Researcher: The target is a bacterial ArsR family transcriptional regulator, with this sequence: MSKEEKIMTLHPQGKAGVNILKRRYDFIKDFFLKIVQEHGTITFEKLGDMAVDQLTESFDGKVLWYIVTVKLDLEVRGIIERIPKTSPHQLRMKN

The starting design is a 74-residue minibinder: DEEELRELIIEAFEKLAKRLSYPRRRREIRSLIEQFGEEEADVDFVITFLEEIFGDAGGSEEIKELLERIEKLQ

Folding the sequences together gives this model.
């Protein structure tokens, strides 16, 4: 029997990430990037609120946990970036 | 000590939940407390999660002190 595929997410400063189901990672990543791309710049708080509002009924995991998990991974991979010296911190696509 | 560390993490989640005005987000945080108790989670990741969420909820000296105590117990 095949095991469902997992991915080890990346964590800043080389610390250990979380080993999660790849289908959950891909779903959250797709949502995350769609929102960032649509807004150009968005605060992480607003993105988190949108995720909870839109995904809680359909997603088979705890939305905020996965949003933070995937956010950290995308930042380490250089796909998104935190805009320096913003408070609340803002996110955008990294060139 | 693992039991003390777990109690401090739960306390940090409870204080964070009380500071959030958005009810659905508050329910999410309380649900995470239950999940943390049922699943083994990496403490370093939990601290990072709290720091990410705490930074957007506004600074509280209570939460900041709890995170520092949690870091010392590692």
């Amino acid at each position: 029997m095949s095991k469902e595929e997992k991915i080890m997410t990346l964590h800043p400063q080389g610390k250990a990430g979380v080993n999660i189901l790849k289908r959950r990672y891909d779903f959250i990543k797709d949502f995350f990037l769609k929102i960032v791309q649509e807004h150009g710049t968005i605060t992480f708080e607003k993105l988190g609120d949108m995720a909870v509002d839109q995904l809680t009924e359909s997603f088979d995991g705890k939305v905020l946990w996965y949003i933070v998990t995937v956010k950290l991974d995308l930042e380490v991979r250089g796909i998104i970036e935190r805009i320096p010296k913003t408070s609340p911190h803002q996110l955008r696509m990294k060139n | 000590d693992e039991e003390e560390l777990r109690e401090l993490i739960i306390e940090a989640f409870e204080k964070l939940a009380k500071r959030l005005s958005y009810p659905r987000r508050r329910r999410e945080i309380r649900s995470l407390i239950e999940q943390f108790g049922e699943e083994e989670a990496d403490v370093d990741f939990v601290i990072t999660f709290l720091e990410e969420i705490f930074g957007d909820a506004g600074g509280s000296e209570e939460i900041k002190e709890l995170l520092e105590r949690i870091e010392k117990l590692q």

Where does it sit?

Modeller: On a largely helical site, where target Leu64, Trp65 and Val68 form a hydrophobic patch bordered by Asp49, Asp53, Lys62 and Lys71. All structures and binding outcomes here are computed, and none has been measured.

Researcher: Is the variant with Asp1 to Ser, Tyr22 to His and Ile53 to Met a stronger or weaker binder?

Modeller: Much stronger in the prediction, so it becomes the current lead. Binder position 22 keeps its hydrogen bond to target Asp53, but packs against Val52 instead of Asp49. Binder position 53 shifts from target Val68 to Leu64, and position 1 makes no steady contact. No single substitution can be credited.

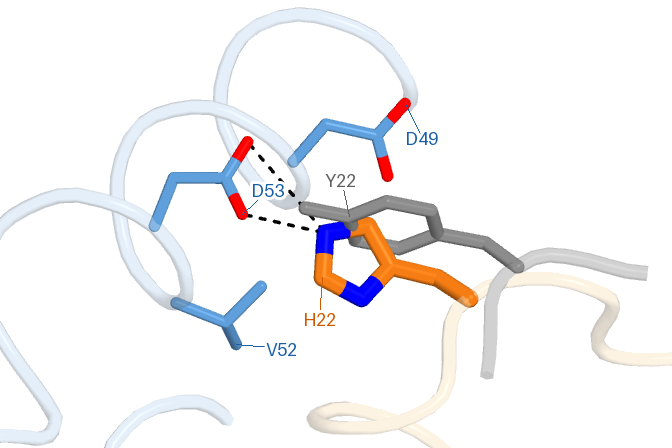
Tyr22 to His beside target Asp49, Val52 and Asp53, with the old side chain gray, the new orange and the target's residues blue. The close-ups each come from a single predicted structure, whose polar contacts are dashed; the description keeps to bonds found in a majority of the models.

Researcher: Do Leu32 to Ile, Glu52 to Asn and Met53 to Lys hurt binding?

Modeller: Yes, predicted binding suffers badly, and no reliable pose emerges. Removing the charge that pairs with target Lys71 and Arg82 may contribute, as may placing lysine near hydrophobic Leu64.

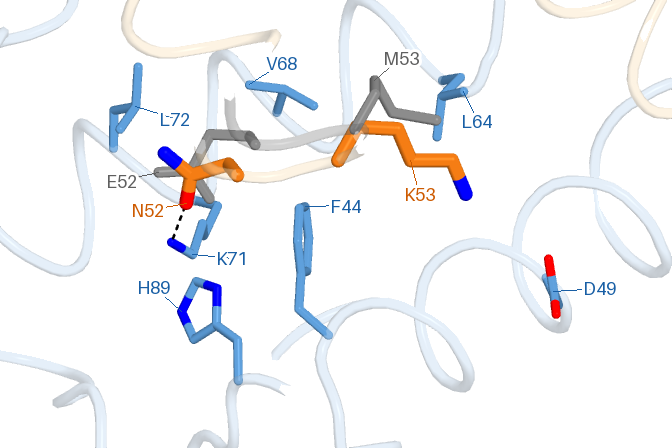
Glu52 to Asn and Met53 to Lys near target Leu64, Val68 and Lys71.

Researcher: Do Leu32 to Ile, Asp44 to Thr and Met53 to Leu make a weaker binder?

Modeller: Yes, far weaker as modelled. These positions lose their contacts with target Trp65, Lys15 and Leu64 respectively, and the losses may add up.

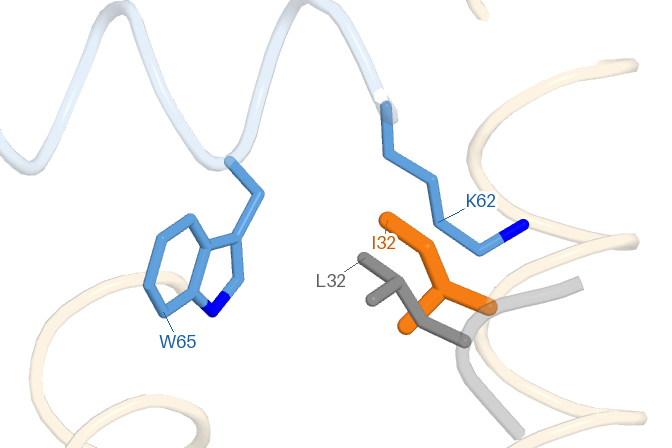
Leu32 to Ile beside target Lys62 and Trp65.

Researcher: Is combining Phe13 to Trp, Phe36 to Leu and Phe49 to Val harmful or helpful?

Modeller: Very harmful, the prediction suggests, with no dependable placement. In the current lead, Phe36 touches target Trp65, and Phe49 spans the hydrophobic patch. Smaller side chains probably cover it less well.

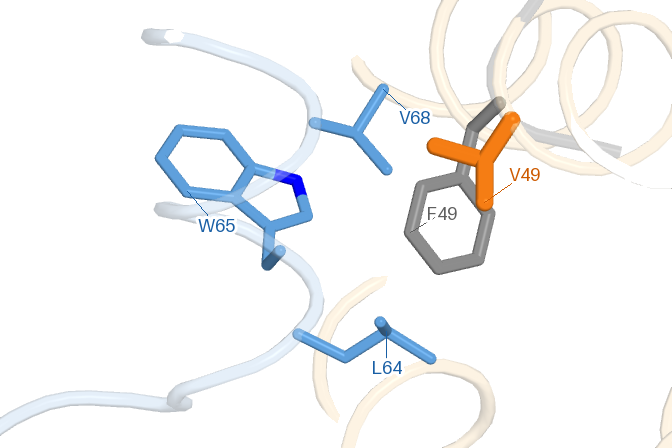
Phe49 to Val with target Leu64, Trp65 and Val68.

Researcher: With Asp44 to Arg, Phe45 to Tyr and Val46 to Thr, would binding get stronger?

Modeller: No, it is expected to weaken sharply, although the tyrosine gains hydrogen bonds to target Thr69. Binder position 44 loses target Lys15, perhaps through charge repulsion, while position 46 still only grazes target Trp65.

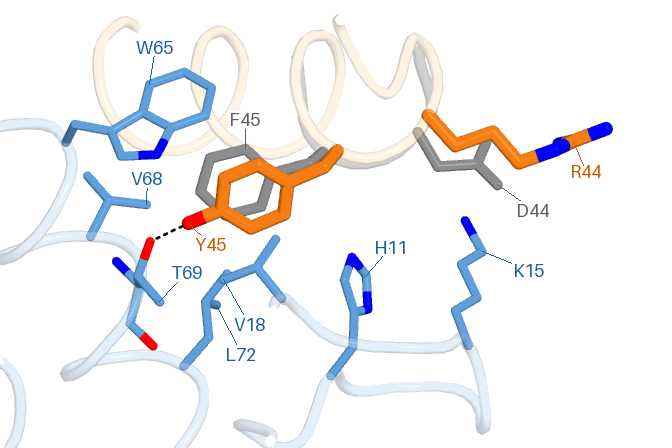
Phe45 to Tyr and Asp44 to Arg near target Lys15, Trp65 and Thr69.

Researcher: Is the variant with Ser31 to Trp and Leu32 to Val stronger or weaker?

Modeller: Far weaker, by prediction. The tryptophan rests against target Lys62 without serine's hydrogen bond. The valine keeps target Trp65 but loses Lys62, perhaps for lack of reach.

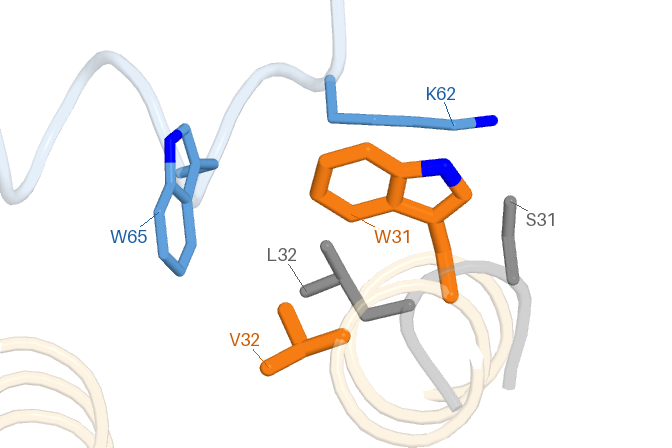
Leu32 to Val and Ser31 to Trp beside target Lys62 and Trp65.

Researcher: Does Glu28 to Asp hurt binding?

Modeller: Yes, computed binding falls. The glutamate hydrogen-bonds to the backbone of target Val63, Leu64 and Trp65, a good use for a carboxylate. The shorter aspartate misses Trp65, and binder Arg24 also loses its salt bridge to target Asp53.

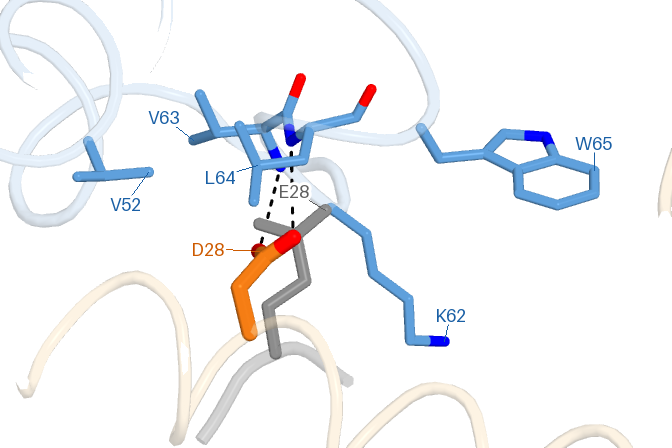
Glu28 to Asp with target Val63, Leu64 and Trp65.

Researcher: Do Arg24 to Lys and Thr48 to Ser make a weaker binder?

Modeller: No, a stronger one is predicted, and both join the current lead. The lysine keeps target Val52 but gives up Thr56 and salt bridges to Asp53 and Glu57. Binder position 48 trades packing against target Leu72 for a hydrogen bond to His11, which may compensate.

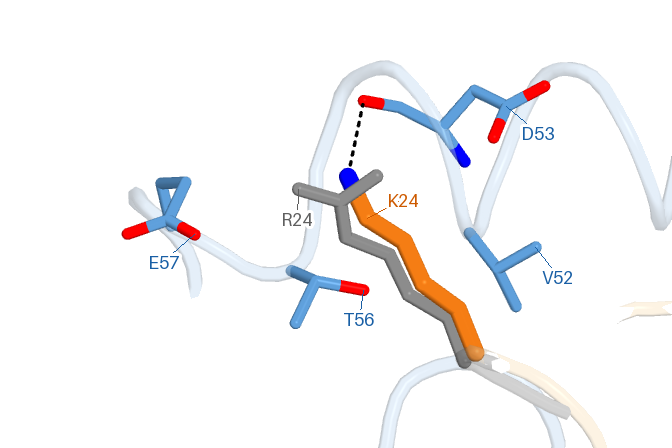
Arg24 to Lys near target Val52, Asp53, Thr56 and Glu57.

Researcher: Are Arg25 to Tyr, Glu28 to Lys and Asp42 to Tyr harmful or helpful?

Modeller: Severely harmful in the model, leaving the pose uncertain. Binder Asp42 has no steady contact to lose here. Likelier causes are removing the salt bridge from binder Arg25 to target Asp49, and the carboxylate that holds the target backbone.

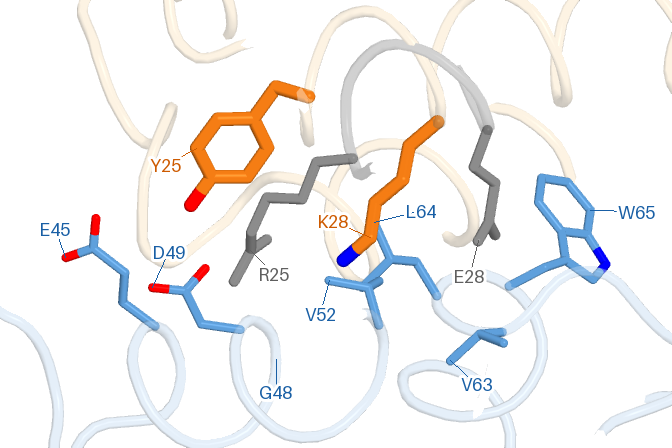
Glu28 to Lys and Arg25 to Tyr, overlaid on the earlier design's pose, near target Asp49, Val63 and Leu64.

Researcher: Would Phe13 to Leu with Glu52 to Pro strengthen binding?

Modeller: No, predicted binding drops steeply, without a trustworthy pose. Proline cannot keep the salt bridge to target Lys71 and probably disrupts the binder's third helix. Binder Phe13 only brushes target Trp65 in the current lead.

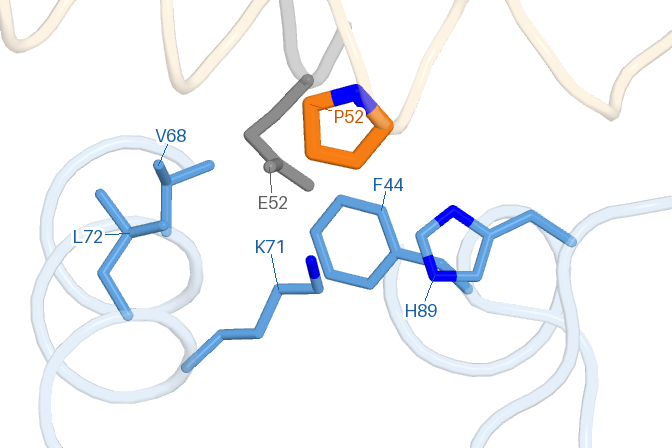
Glu52 to Pro near target Val68, Lys71 and Leu72.

Researcher: On this newer lead, is the Glu28 to Asp variant stronger or weaker?

Modeller: Weaker, as computed. The hydrogen bond to the target's Trp65 backbone goes again, along with packing by other binder residues against target Lys15, Leu64 and Lys71.

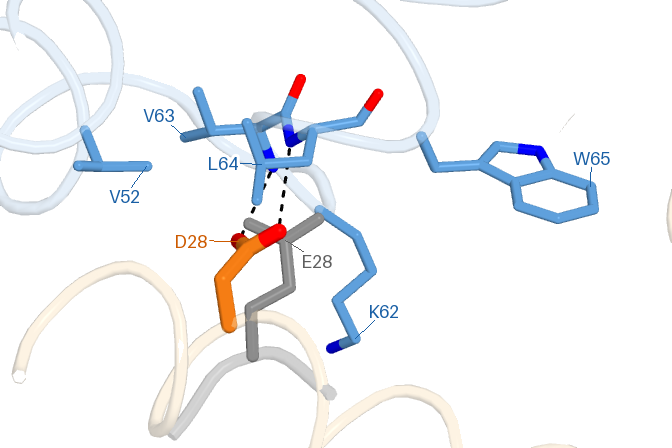
Glu28 to Asp beside target Lys62 through Trp65.

Researcher: Do Lys24 to Thr, Glu28 to Tyr and Phe49 to Tyr hurt binding?

Modeller: Yes, heavily in the prediction, and no convincing complex forms. A ring probably cannot replace glutamate against the target backbone, and a hydroxyl at binder position 49 may suit the hydrophobic patch poorly.

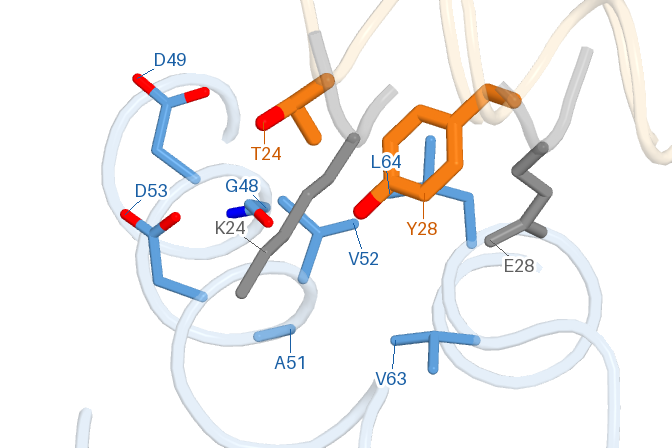
Glu28 to Tyr and Lys24 to Thr, overlaid on the earlier design's pose, near target Val52, Val63 and Leu64.

Researcher: Do Arg25 to Lys and Glu28 to Asp make a weaker binder?

Modeller: No, modelled binding is about unchanged, and the current lead stays. Lysine preserves arginine's salt bridge to target Asp49 and hydrogen bond to the Glu45 backbone. Aspartate still misses target Trp65, and the contacts don't explain why that is tolerated here.

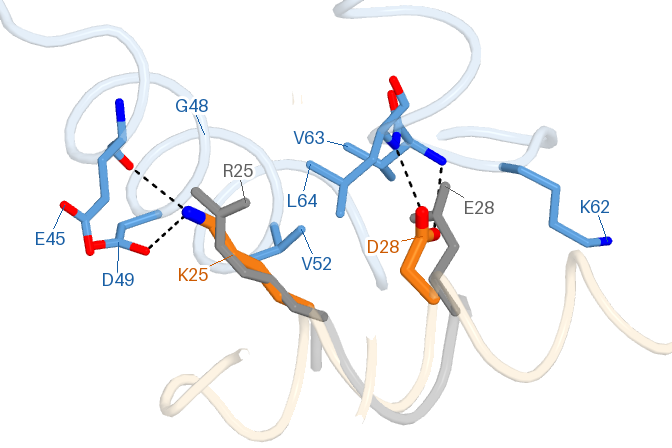
Arg25 to Lys and Glu28 to Asp with target Glu45, Asp49, Val63 and Leu64.

Researcher: Is Phe45 to Met harmful or helpful?

Modeller: Helpful, the prediction suggests, and this becomes the current lead. Both side chains touch target Trp65, Val68 and Thr69, so the contacts offer no explanation. Flexible methionine may simply fit more closely.

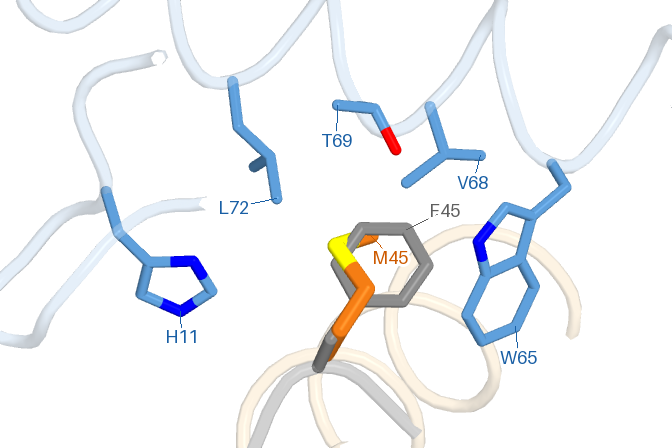
Phe45 to Met against target Trp65, Val68 and Thr69.

Researcher: With Glu28 to Asp, Ser31 to Gly and Met45 to Phe, would binding get stronger?

Modeller: No, it is expected to weaken greatly. Aspartate loses the backbone bond to target Trp65, glycine scarcely reaches Lys62, and phenylalanine exchanges Val68 for Val18. Undoing the favorable methionine probably contributes.

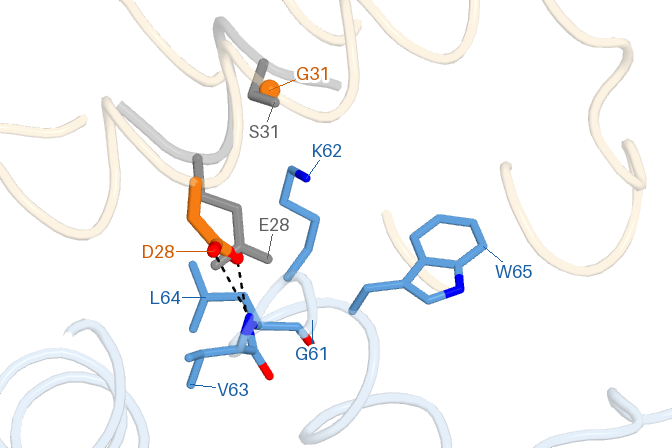
Glu28 to Asp and Ser31 to Gly beside target Gly61 through Trp65.

Researcher: Is Leu32 to Ile alone stronger or weaker than the current lead?

Modeller: Weaker, by prediction. Leucine touches target Lys62 and Trp65, whereas isoleucine keeps only Lys62. They are the same size, so branching close to the backbone seems to fit less well.

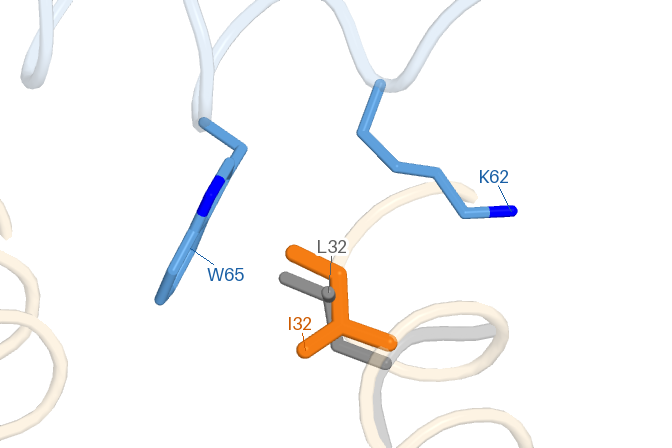
Leu32 to Ile with target Lys62 and Trp65.

Researcher: With binder Met45 in place, does Glu28 to Asp hurt?

Modeller: No, computed binding is essentially unchanged, though the lead keeps glutamate. The backbone bond to target Trp65 is lost again, but a new salt bridge from binder Arg27 to target Glu57 may offset it.

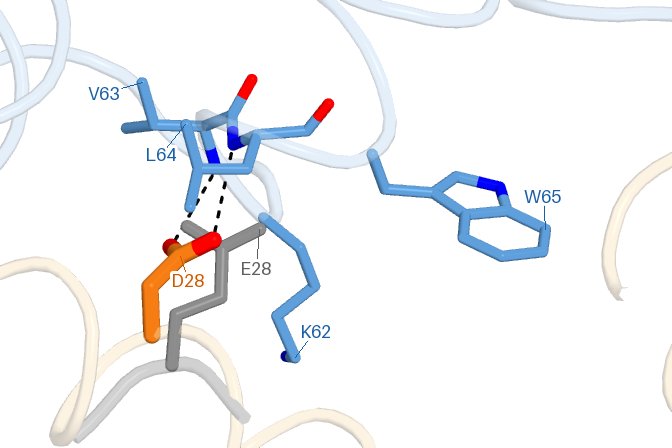
Glu28 to Asp near target Lys62, Val63, Leu64 and Trp65.

Researcher: Do Glu28 to Gly, Asp42 to Tyr and Met45 to Trp make a weaker binder?

Modeller: Yes, much weaker as modelled. Glycine loses all of glutamate's contacts, a plausible cause. The tryptophan keeps target Trp65 and hydrogen-bonds to Thr69 but loses Val68, while binder position 42 still touches target Val18.

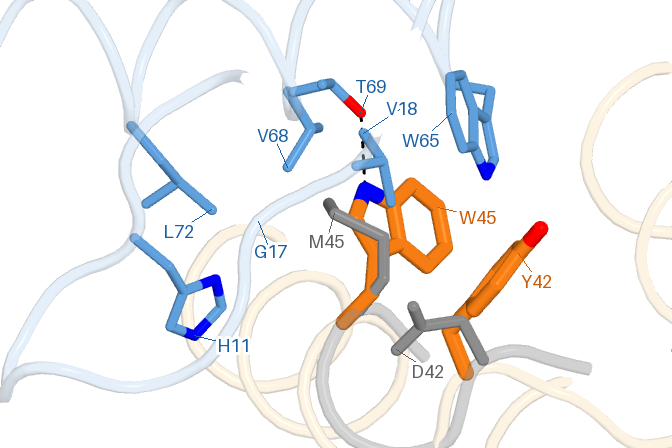
Met45 to Trp and Asp42 to Tyr near target Val18, Trp65, Val68 and Thr69.

Researcher: Which design is best overall?

Modeller: The one carrying Asp1 to Ser, Tyr22 to His, Arg24 to Lys, Phe45 to Met, Thr48 to Ser and Ile53 to Met. Its interface is confidently modelled, and its predicted binding is far better than the starting design's.

Its sequence is: SEEELRELIIEAFEKLAKRLSHPKRRREIRSLIEQFGEEEADVDMVISFLEEMFGDAGGSEEIKELLERIEKLQ

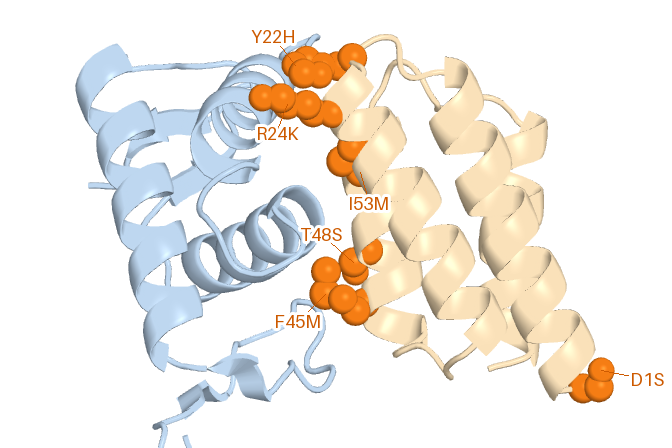
The final complex, with the target pale blue, the binder pale orange and side chains differing from the start as orange spheres.

Researcher: What does this target want from a binder?

Modeller: The predictions favor hydrophobic cover for target Leu64, Trp65 and Val68, supplied by binder Leu32, Phe36, Met45 and Phe49. Single substitutions support leucine over isoleucine at 32 and methionine over phenylalanine at 45.

Around that patch, they favor a carboxylate at binder position 28 against the target backbone, with glutamate more dependable than aspartate. They also favor complementary charges: arginine or lysine at binder position 25 for target Asp49, binder Asp44 for target Lys15, and binder Glu52 for target Lys71 and Arg82. Binder His22 and Ser48 add hydrogen bonds to target Asp53 and His11.

They argue against removing or reversing those charges, shrinking the aromatic cover, or putting proline in the third helix, although these warnings come from variants with several substitutions at once.